User: What stands out about this site on the target, an SRPBCC family protein from Bacteroidota?

Model: The phenylalanine that ends the target's chain. Its large, nonpolar ring offers a binder something to gather side chains around.

User: Here are the sequences, each numbered straight through, without an antibody scheme.

Target: MEKFTSKITRAKCPAQLIYNRFESLEGLSSILHHEKIDHVEASRDECQIAVKGIGPIGVKVDAREPFKTLKYTSTNGKPIAFTVWLQLVEVSSQDTRIRLTLHADIPLVLRFMLKKKLQSGLDQAADQIASAFSF

Starting nanobody: QVQLVESGGRLVQTGGSLRLSCAASGDTFGIKMNGWFRQAPGKEREFVAAIKVSDGSTYYADSVAGRFTISRDNAKNTVALQMNSLKPEDTAIYYCAARVKYPDGSWESYWGQGTQVTVSS

Co-folded model of the target and the binder:
Amino acid sequence: MEKFTSKITRAKCPAQLIYNRFESLEGLSSILHHEKIDHVEASRDECQIAVKGIGPIGVKVDAREPFKTLKYTSTNGKPIAFTVWLQLVEVSSQDTRIRLTLHADIPLVLRFMLKKKLQSGLDQAADQIASAFSF
Amino acid sequence: QVQLVESGGRLVQTGGSLRLSCAASGDTFGIKMNGWFRQAPGKEREFVAAIKVSDGSTYYADSVAGRFTISRDNAKNTVALQMNSLKPEDTAIYYCAARVKYPDGSWESYWGQGTQVTVSS
Repeated sequence: MEKFTSKITRAKCPAQLIYNRFESLEGLSSILHHEKIDHVEASRDECQIAVKGIGPIGVKVDAREPFKTLKYTSTNGKPIAFTVWLQLVEVSSQDTRIRLTLHADIPLVLRFMLKKKLQSGLDQAADQIASAFSF
Repeated sequence: QVQLVESGGRLVQTGGSLRLSCAASGDTFGIKMNGWFRQAPGKEREFVAAIKVSDGSTYYADSVAGRFTISRDNAKNTVALQMNSLKPEDTAIYYCAARVKYPDGSWESYWGQGTQVTVSS
């Protein structure tokens, strides 16, 4: 089980704006951007992400803690089982701290190739959320 | 660049209603979200309401939910805040805000100069 934690980023908005956008998986398609992602098919509770060279990855919302945490988990475990947390801490109505956490069962053959890319992608996702929501 | 001008702030009695308006001008094509914030004397500016341009989704602070309504007229590039059942604690300068995304992927925020709302007992 490999564990990744993003840098902490800051959005100049209340946590409510971020949480309400991402408690539905339809919001992930606009920020889940990577050169290897071909297609994202999403509903409120589930999505399928087509990744080049890997195939479809299923994701569902596993837990909702209003305005504080969203938990997402893989639905089919292929190519890897994973869990993602979006964590929000509202300091004020114009200061919300954001952290993403990823736990993933990365096969040994992919581990060295993916570790740096996953860490960088997680940090970039945290930055993109902060940029999109900061008033 | 985007310029925002609020109007409609005035003195009203507790329990009254008031409608604020915000006109956007300039390079308005990239506006993705509008918001209203307020600031009472000696306090930090606080979020009141927001509306997403693409689908009209609205968001409200708990303190105003059920009393205030944000709306947007896309053709006129105007944003309104309908304030009902006003309370003295709603007294503040109200600011209109816009979030703009540019073709290079960057984001900017623009703010109006504010309009004073005063709710008397």

How do they meet?

Model: Every structure here, and every gain, loss or tie, is a computational estimate rather than a measurement. That phenylalanine, target F135, contacts binder M33, F37, A97, R99, S109 and W111. CDR3 also meets target S131, A132 and S134, while CDR2 faces a target helix bearing L17, N20 and R21. Each candidate carries binder substitutions and is compared with the template, the best design so far.

User: Verdict on W to R at position 107?

Model: Predicted to be detrimental. In CDR3, W107 rests against target S131 and A132. With arginine, no reliable complex emerges, so its contacts are unknown. This template may depend on the broad tryptophan ring.

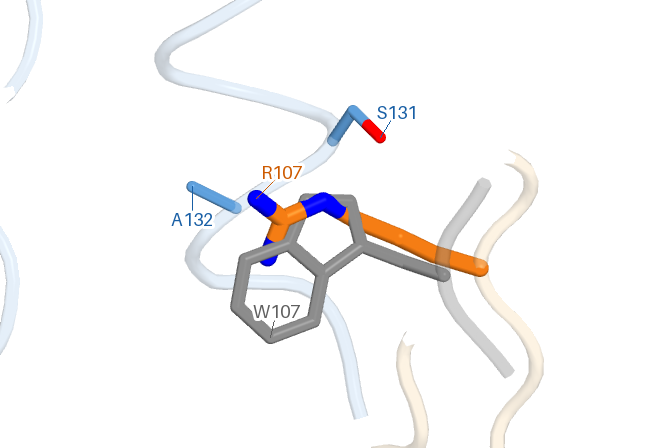
W to R at position 107 near target S131 and A132, with the old side chain gray, the new one orange and target residues blue. In every panel, a dashed line is a polar contact in that particular model; a bond that most other predictions lack is treated as absent in the text.

User: What would you expect M to I at position 33 to do to binding strength?

Model: Probably weaken it. M33, in CDR1, touches target F135, and the isoleucine candidate cannot be placed with confidence. Both are hydrophobic, but shorter, branched isoleucine may lack methionine's flexible reach.

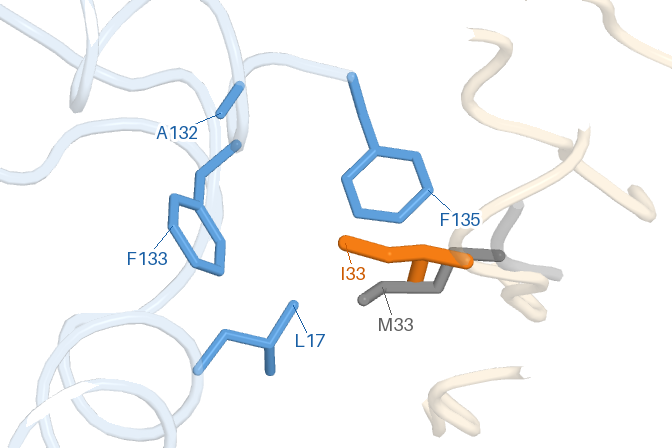
M to I at position 33, with target L17, A132, F133 and F135.

User: If I introduce R to T at position 99, what happens to binding?

Model: Predicted binding decreases. R99, in CDR3, hydrogen-bonds to the backbone of target S131 and S134 and lies against S134 and F135. Threonine leaves the pose uncertain, perhaps because this template needs arginine's long reach to hold the target's tail.

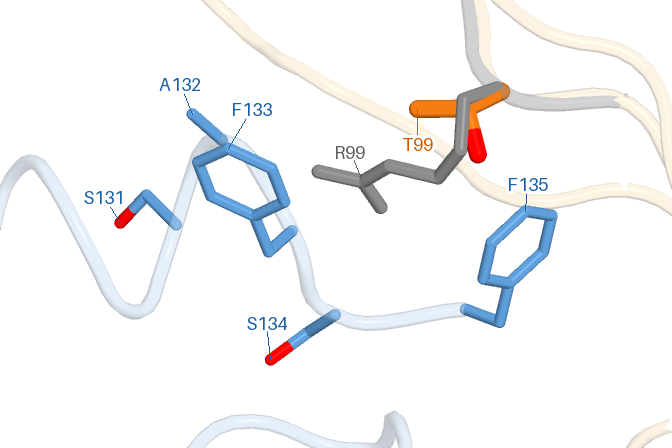
R to T at position 99, overlaid on the earlier pose, with target S131 through F135.

User: Verdict on that same substitution together with A to Q at position 50?

Model: Detrimental, by prediction. A50, in CDR2, only grazes target L17, and the pair yields no dependable structure. Threonine already fares worse alone, so all we learn about glutamine is that it offers no rescue.

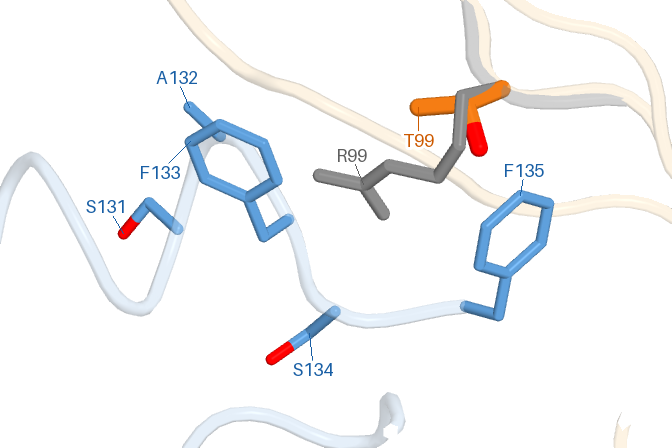
R to T at position 99 in the paired candidate, overlaid on the earlier pose, with target S131 through F135.

User: What do you expect from R to N at position 99?

Model: Probably weaker binding, again with an unresolved pose. Asparagine can donate hydrogen bonds, but it is uncharged and may be too short to reproduce arginine's bonds to the target backbone.

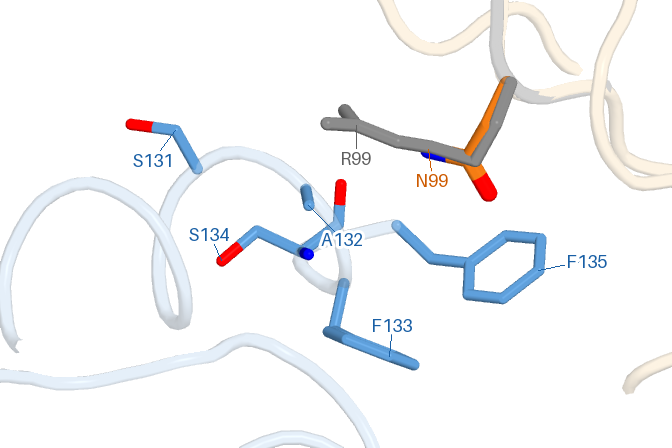
R to N at position 99, overlaid on the earlier pose, with target S131 through F135.

User: And if I put in R to Y at position 99?

Model: Computed binding decreases, and no trustworthy arrangement appears. Tyrosine is large, but its rigid ring and lone hydroxyl may not replace arginine's flexible donors at target S131 and S134. The starting design remains the template.

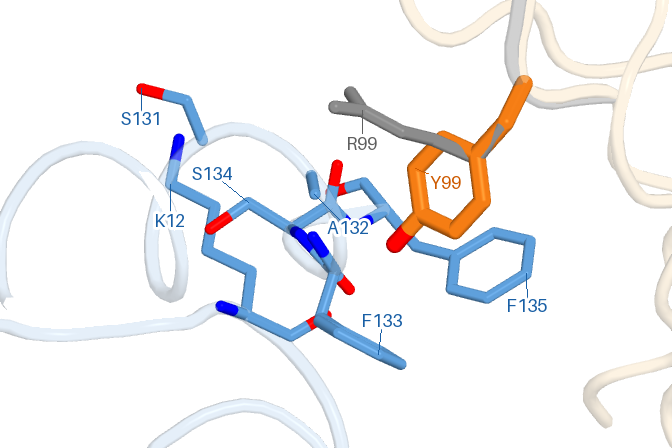
R to Y at position 99, overlaid on the earlier pose, with target K12 and S131 through F135.

User: Verdict on K to F at position 52?

Model: Strongly beneficial in the prediction. K52, in CDR2, puts a positive charge beside target R21, also positive. Phenylalanine instead nestles against target L17, R21 and F133, plausibly replacing repulsion with nonpolar contact. Binder D55 gains a salt bridge to R21, and binder M33 reaches F133. Binder F47 loses its backbone hydrogen bond to target S93, and R99 lets go of F135. This becomes the template.

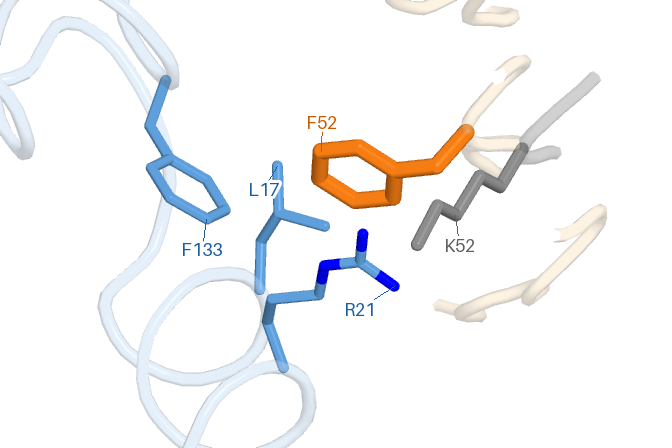
K to F at position 52, with target L17, R21 and F133.

User: What would M to P at position 33 do to binding strength?

Model: Probably weaken it greatly. M33 now touches both target F133 and F135, whereas proline gives no credible pose. Its short ring probably cannot span them, and it may also distort the binder's backbone.

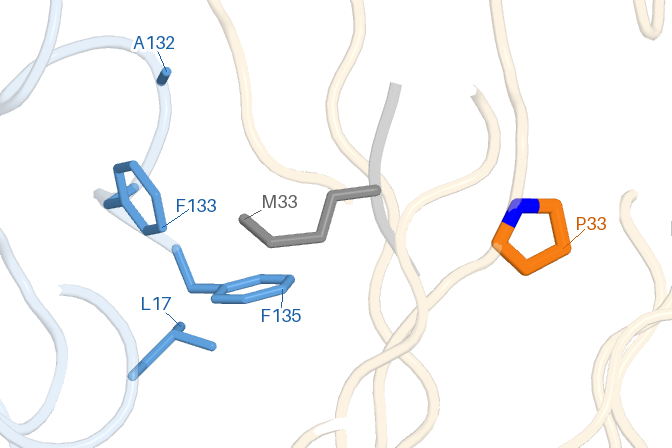
M to P at position 33, overlaid on the earlier pose, with target L17, A132, F133 and F135.

User: Suppose I combine F to I at position 52 with R to K at position 99. What happens?

Model: Predicted binding decreases. I52 keeps target R21 but loses L17 and F133. K99 preserves the hydrogen bonds to the target backbone and adds contact with A132 and F135. That points toward the missing aromatic ring as the cost, though neither substitution is isolated.

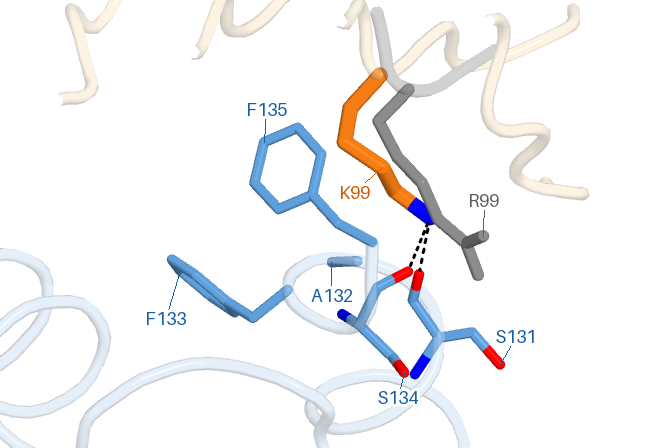
R to K at position 99, with target S131 through F135.

User: Verdict on F to Q at position 52 plus R to Q at position 99?

Model: Predicted to be severely detrimental. Q52 gives up phenylalanine's contacts and merely brushes target N20. Q99 touches target F135 and bonds to the backbone of A132 instead of S131 and S134. The binder shifts: its E44 gains a salt bridge to target K12, but its D55 loses the one to R21, and its M33 leaves F133. Either substitution could be responsible.

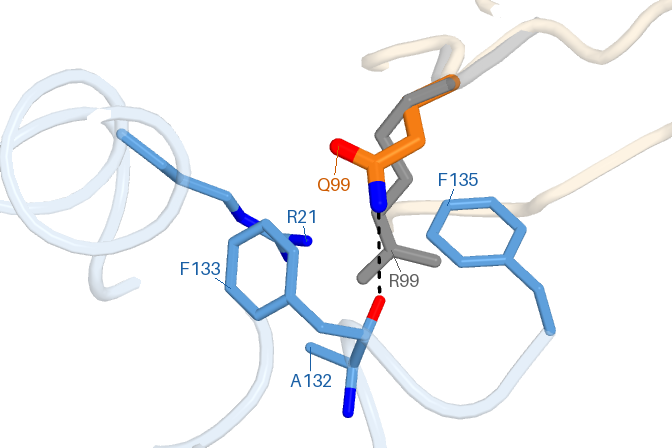
R to Q at position 99, with the old binder overlaid on the new pose and target R21, A132, F133 and F135 drawn.

User: What would you expect from W to R at position 107 on the current template?

Model: Probably stronger binding. R107 keeps tryptophan's contacts with target S131 and A132 and adds a hydrogen bond to S131. Binder F47 regains its bond to target S93 and touches Q16, and binder A50 reaches F135, although binder S109 loses its bond to the S134 backbone.

This substitution fares worse on the starting design, so F52 may steady the interface enough for arginine to be useful. The template now carries both.

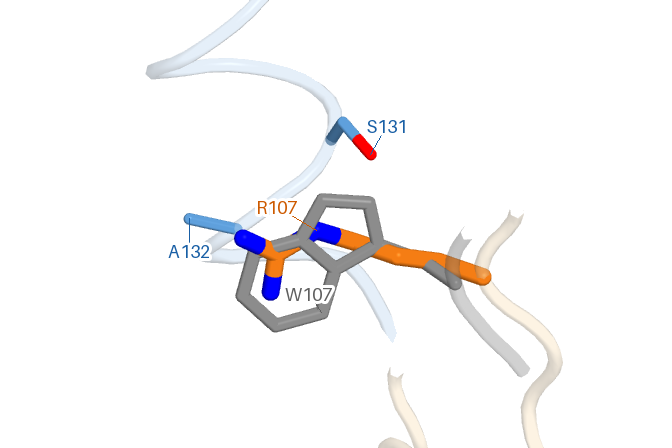
W to R at position 107, with target S131 and A132.

User: If I now introduce R to T at position 99, what happens to binding?

Model: Predicted binding stays about level. T99 keeps a hydrogen bond to the backbone of target S134 but loses those to S131, and binder contacts with target Q16 and S30 also disappear. Unlike the starting design, this template tolerates threonine, perhaps because F52 and R107 lend support. With no gain, R99 stays.

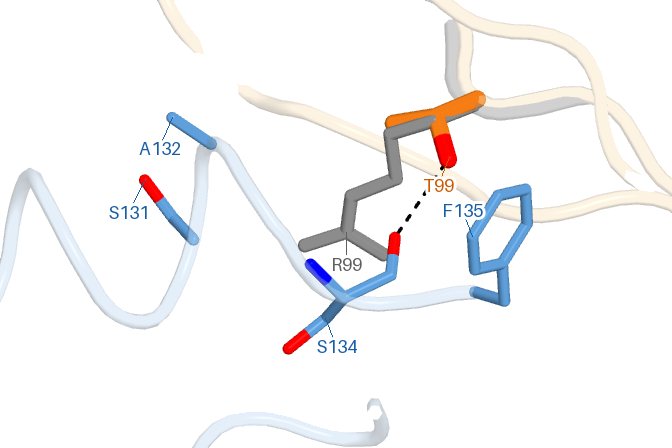
R to T at position 99, with target S131, A132, S134 and F135.

User: Verdict on A to R at position 97 with R to N at position 107?

Model: Heavily detrimental, as modelled. A97, at the base of CDR3, sits against target F135, and R107 bonds to target S131. The candidate has no convincing pose. A bulky, charged arginine may crowd F135, and asparagine may fall short of S131, but their effects cannot be separated.

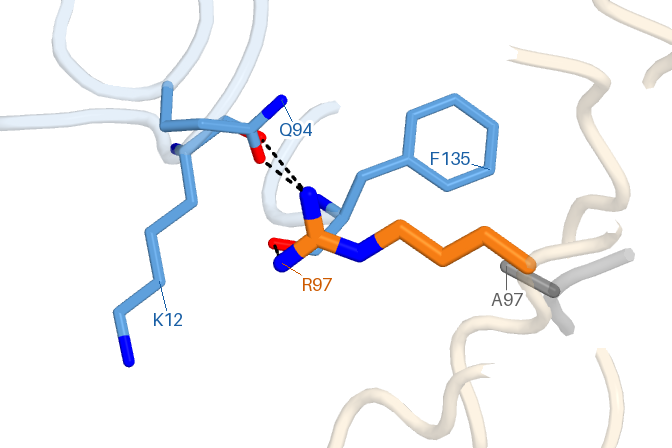
A to R at position 97, with target K12, Q94 and F135.

User: What would S to A at position 57 and Y to D at position 59 do together?

Model: Probably strengthen binding. Both old CDR2 residues hydrogen-bond to target R21. A57 hardly reaches it, while D59 bonds instead to target Q16 and N20 and keeps contact with L17 and N20. Binder M33 also takes over from A50 in touching L17. A carboxylate suits those two amide side chains, which may explain the gain, though the credit belongs to the pair. Both enter the template.

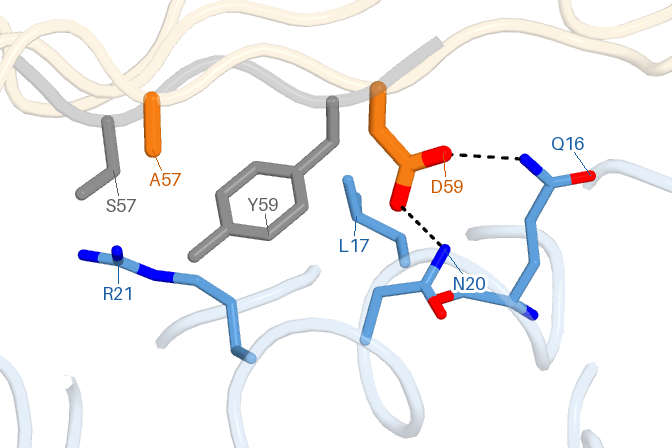
Y to D at position 59 and S to A at position 57, with target Q16, L17, N20 and R21.

User: Say I introduce R to I at position 99. What happens to binding?

Model: Computed binding stays roughly put. Isoleucine gives up arginine's hydrogen bonds to target S131 and S134 but lies against F133, S134 and F135, while binder S54 gains a bond to target R21. Nonpolar contact may offset the lost bonds. The template keeps R99.

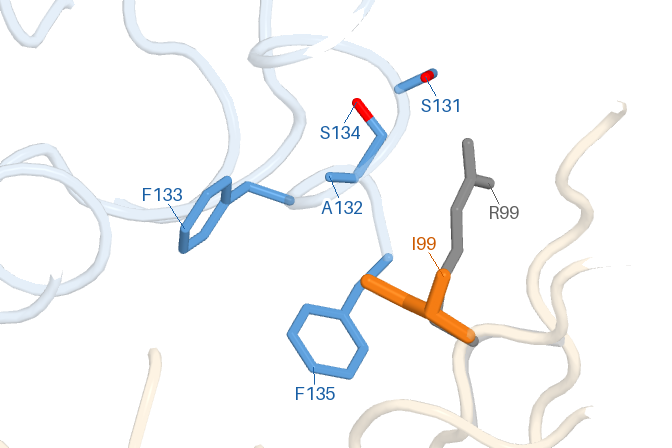
R to I at position 99, with target S131 through F135.

User: Which design comes out best overall?

Model: The one with K to F at position 52, S to A at position 57, Y to D at position 59 and W to R at position 107. It is predicted to bind far better than the start, with a confidently modelled interface.

Final nanobody: QVQLVESGGRLVQTGGSLRLSCAASGDTFGIKMNGWFRQAPGKEREFVAAIFVSDGATDYADSVAGRFTISRDNAKNTVALQMNSLKPEDTAIYYCAARVKYPDGSRESYWGQGTQVTVSS

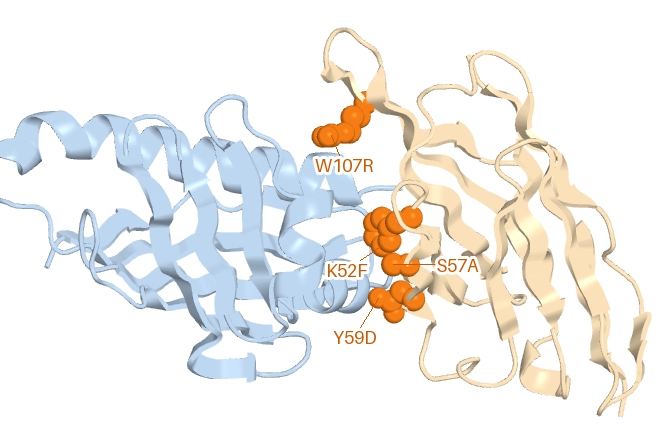
The whole final complex, with the target pale blue, the binder pale orange and side chains that differ from the start as orange spheres.

User: So what does this target want from a binder?

Model: The predictions favor a largely nonpolar cradle for target F135, including binder M33, F37, A50, A97 and W111. They favor an aromatic ring at binder position 52, against target L17, R21 and F133, with acidic D55 nearby to pair with R21. Binder D59, accompanied by A57, supplies hydrogen-bond acceptors for target Q16 and N20.

Along the target's tail, arginine suits binder position 107 once F52 is present. Binder R99 bonds to the target backbone, and replacing it costs the starting design, though stronger templates tolerate threonine or isoleucine.

The predictions argue against lysine at binder position 52 beside target R21, and against isoleucine or proline in place of M33. Less certainly, since these changes come in pairs, they discourage giving up the ring at position 52 or putting a bulky, charged residue at position 97.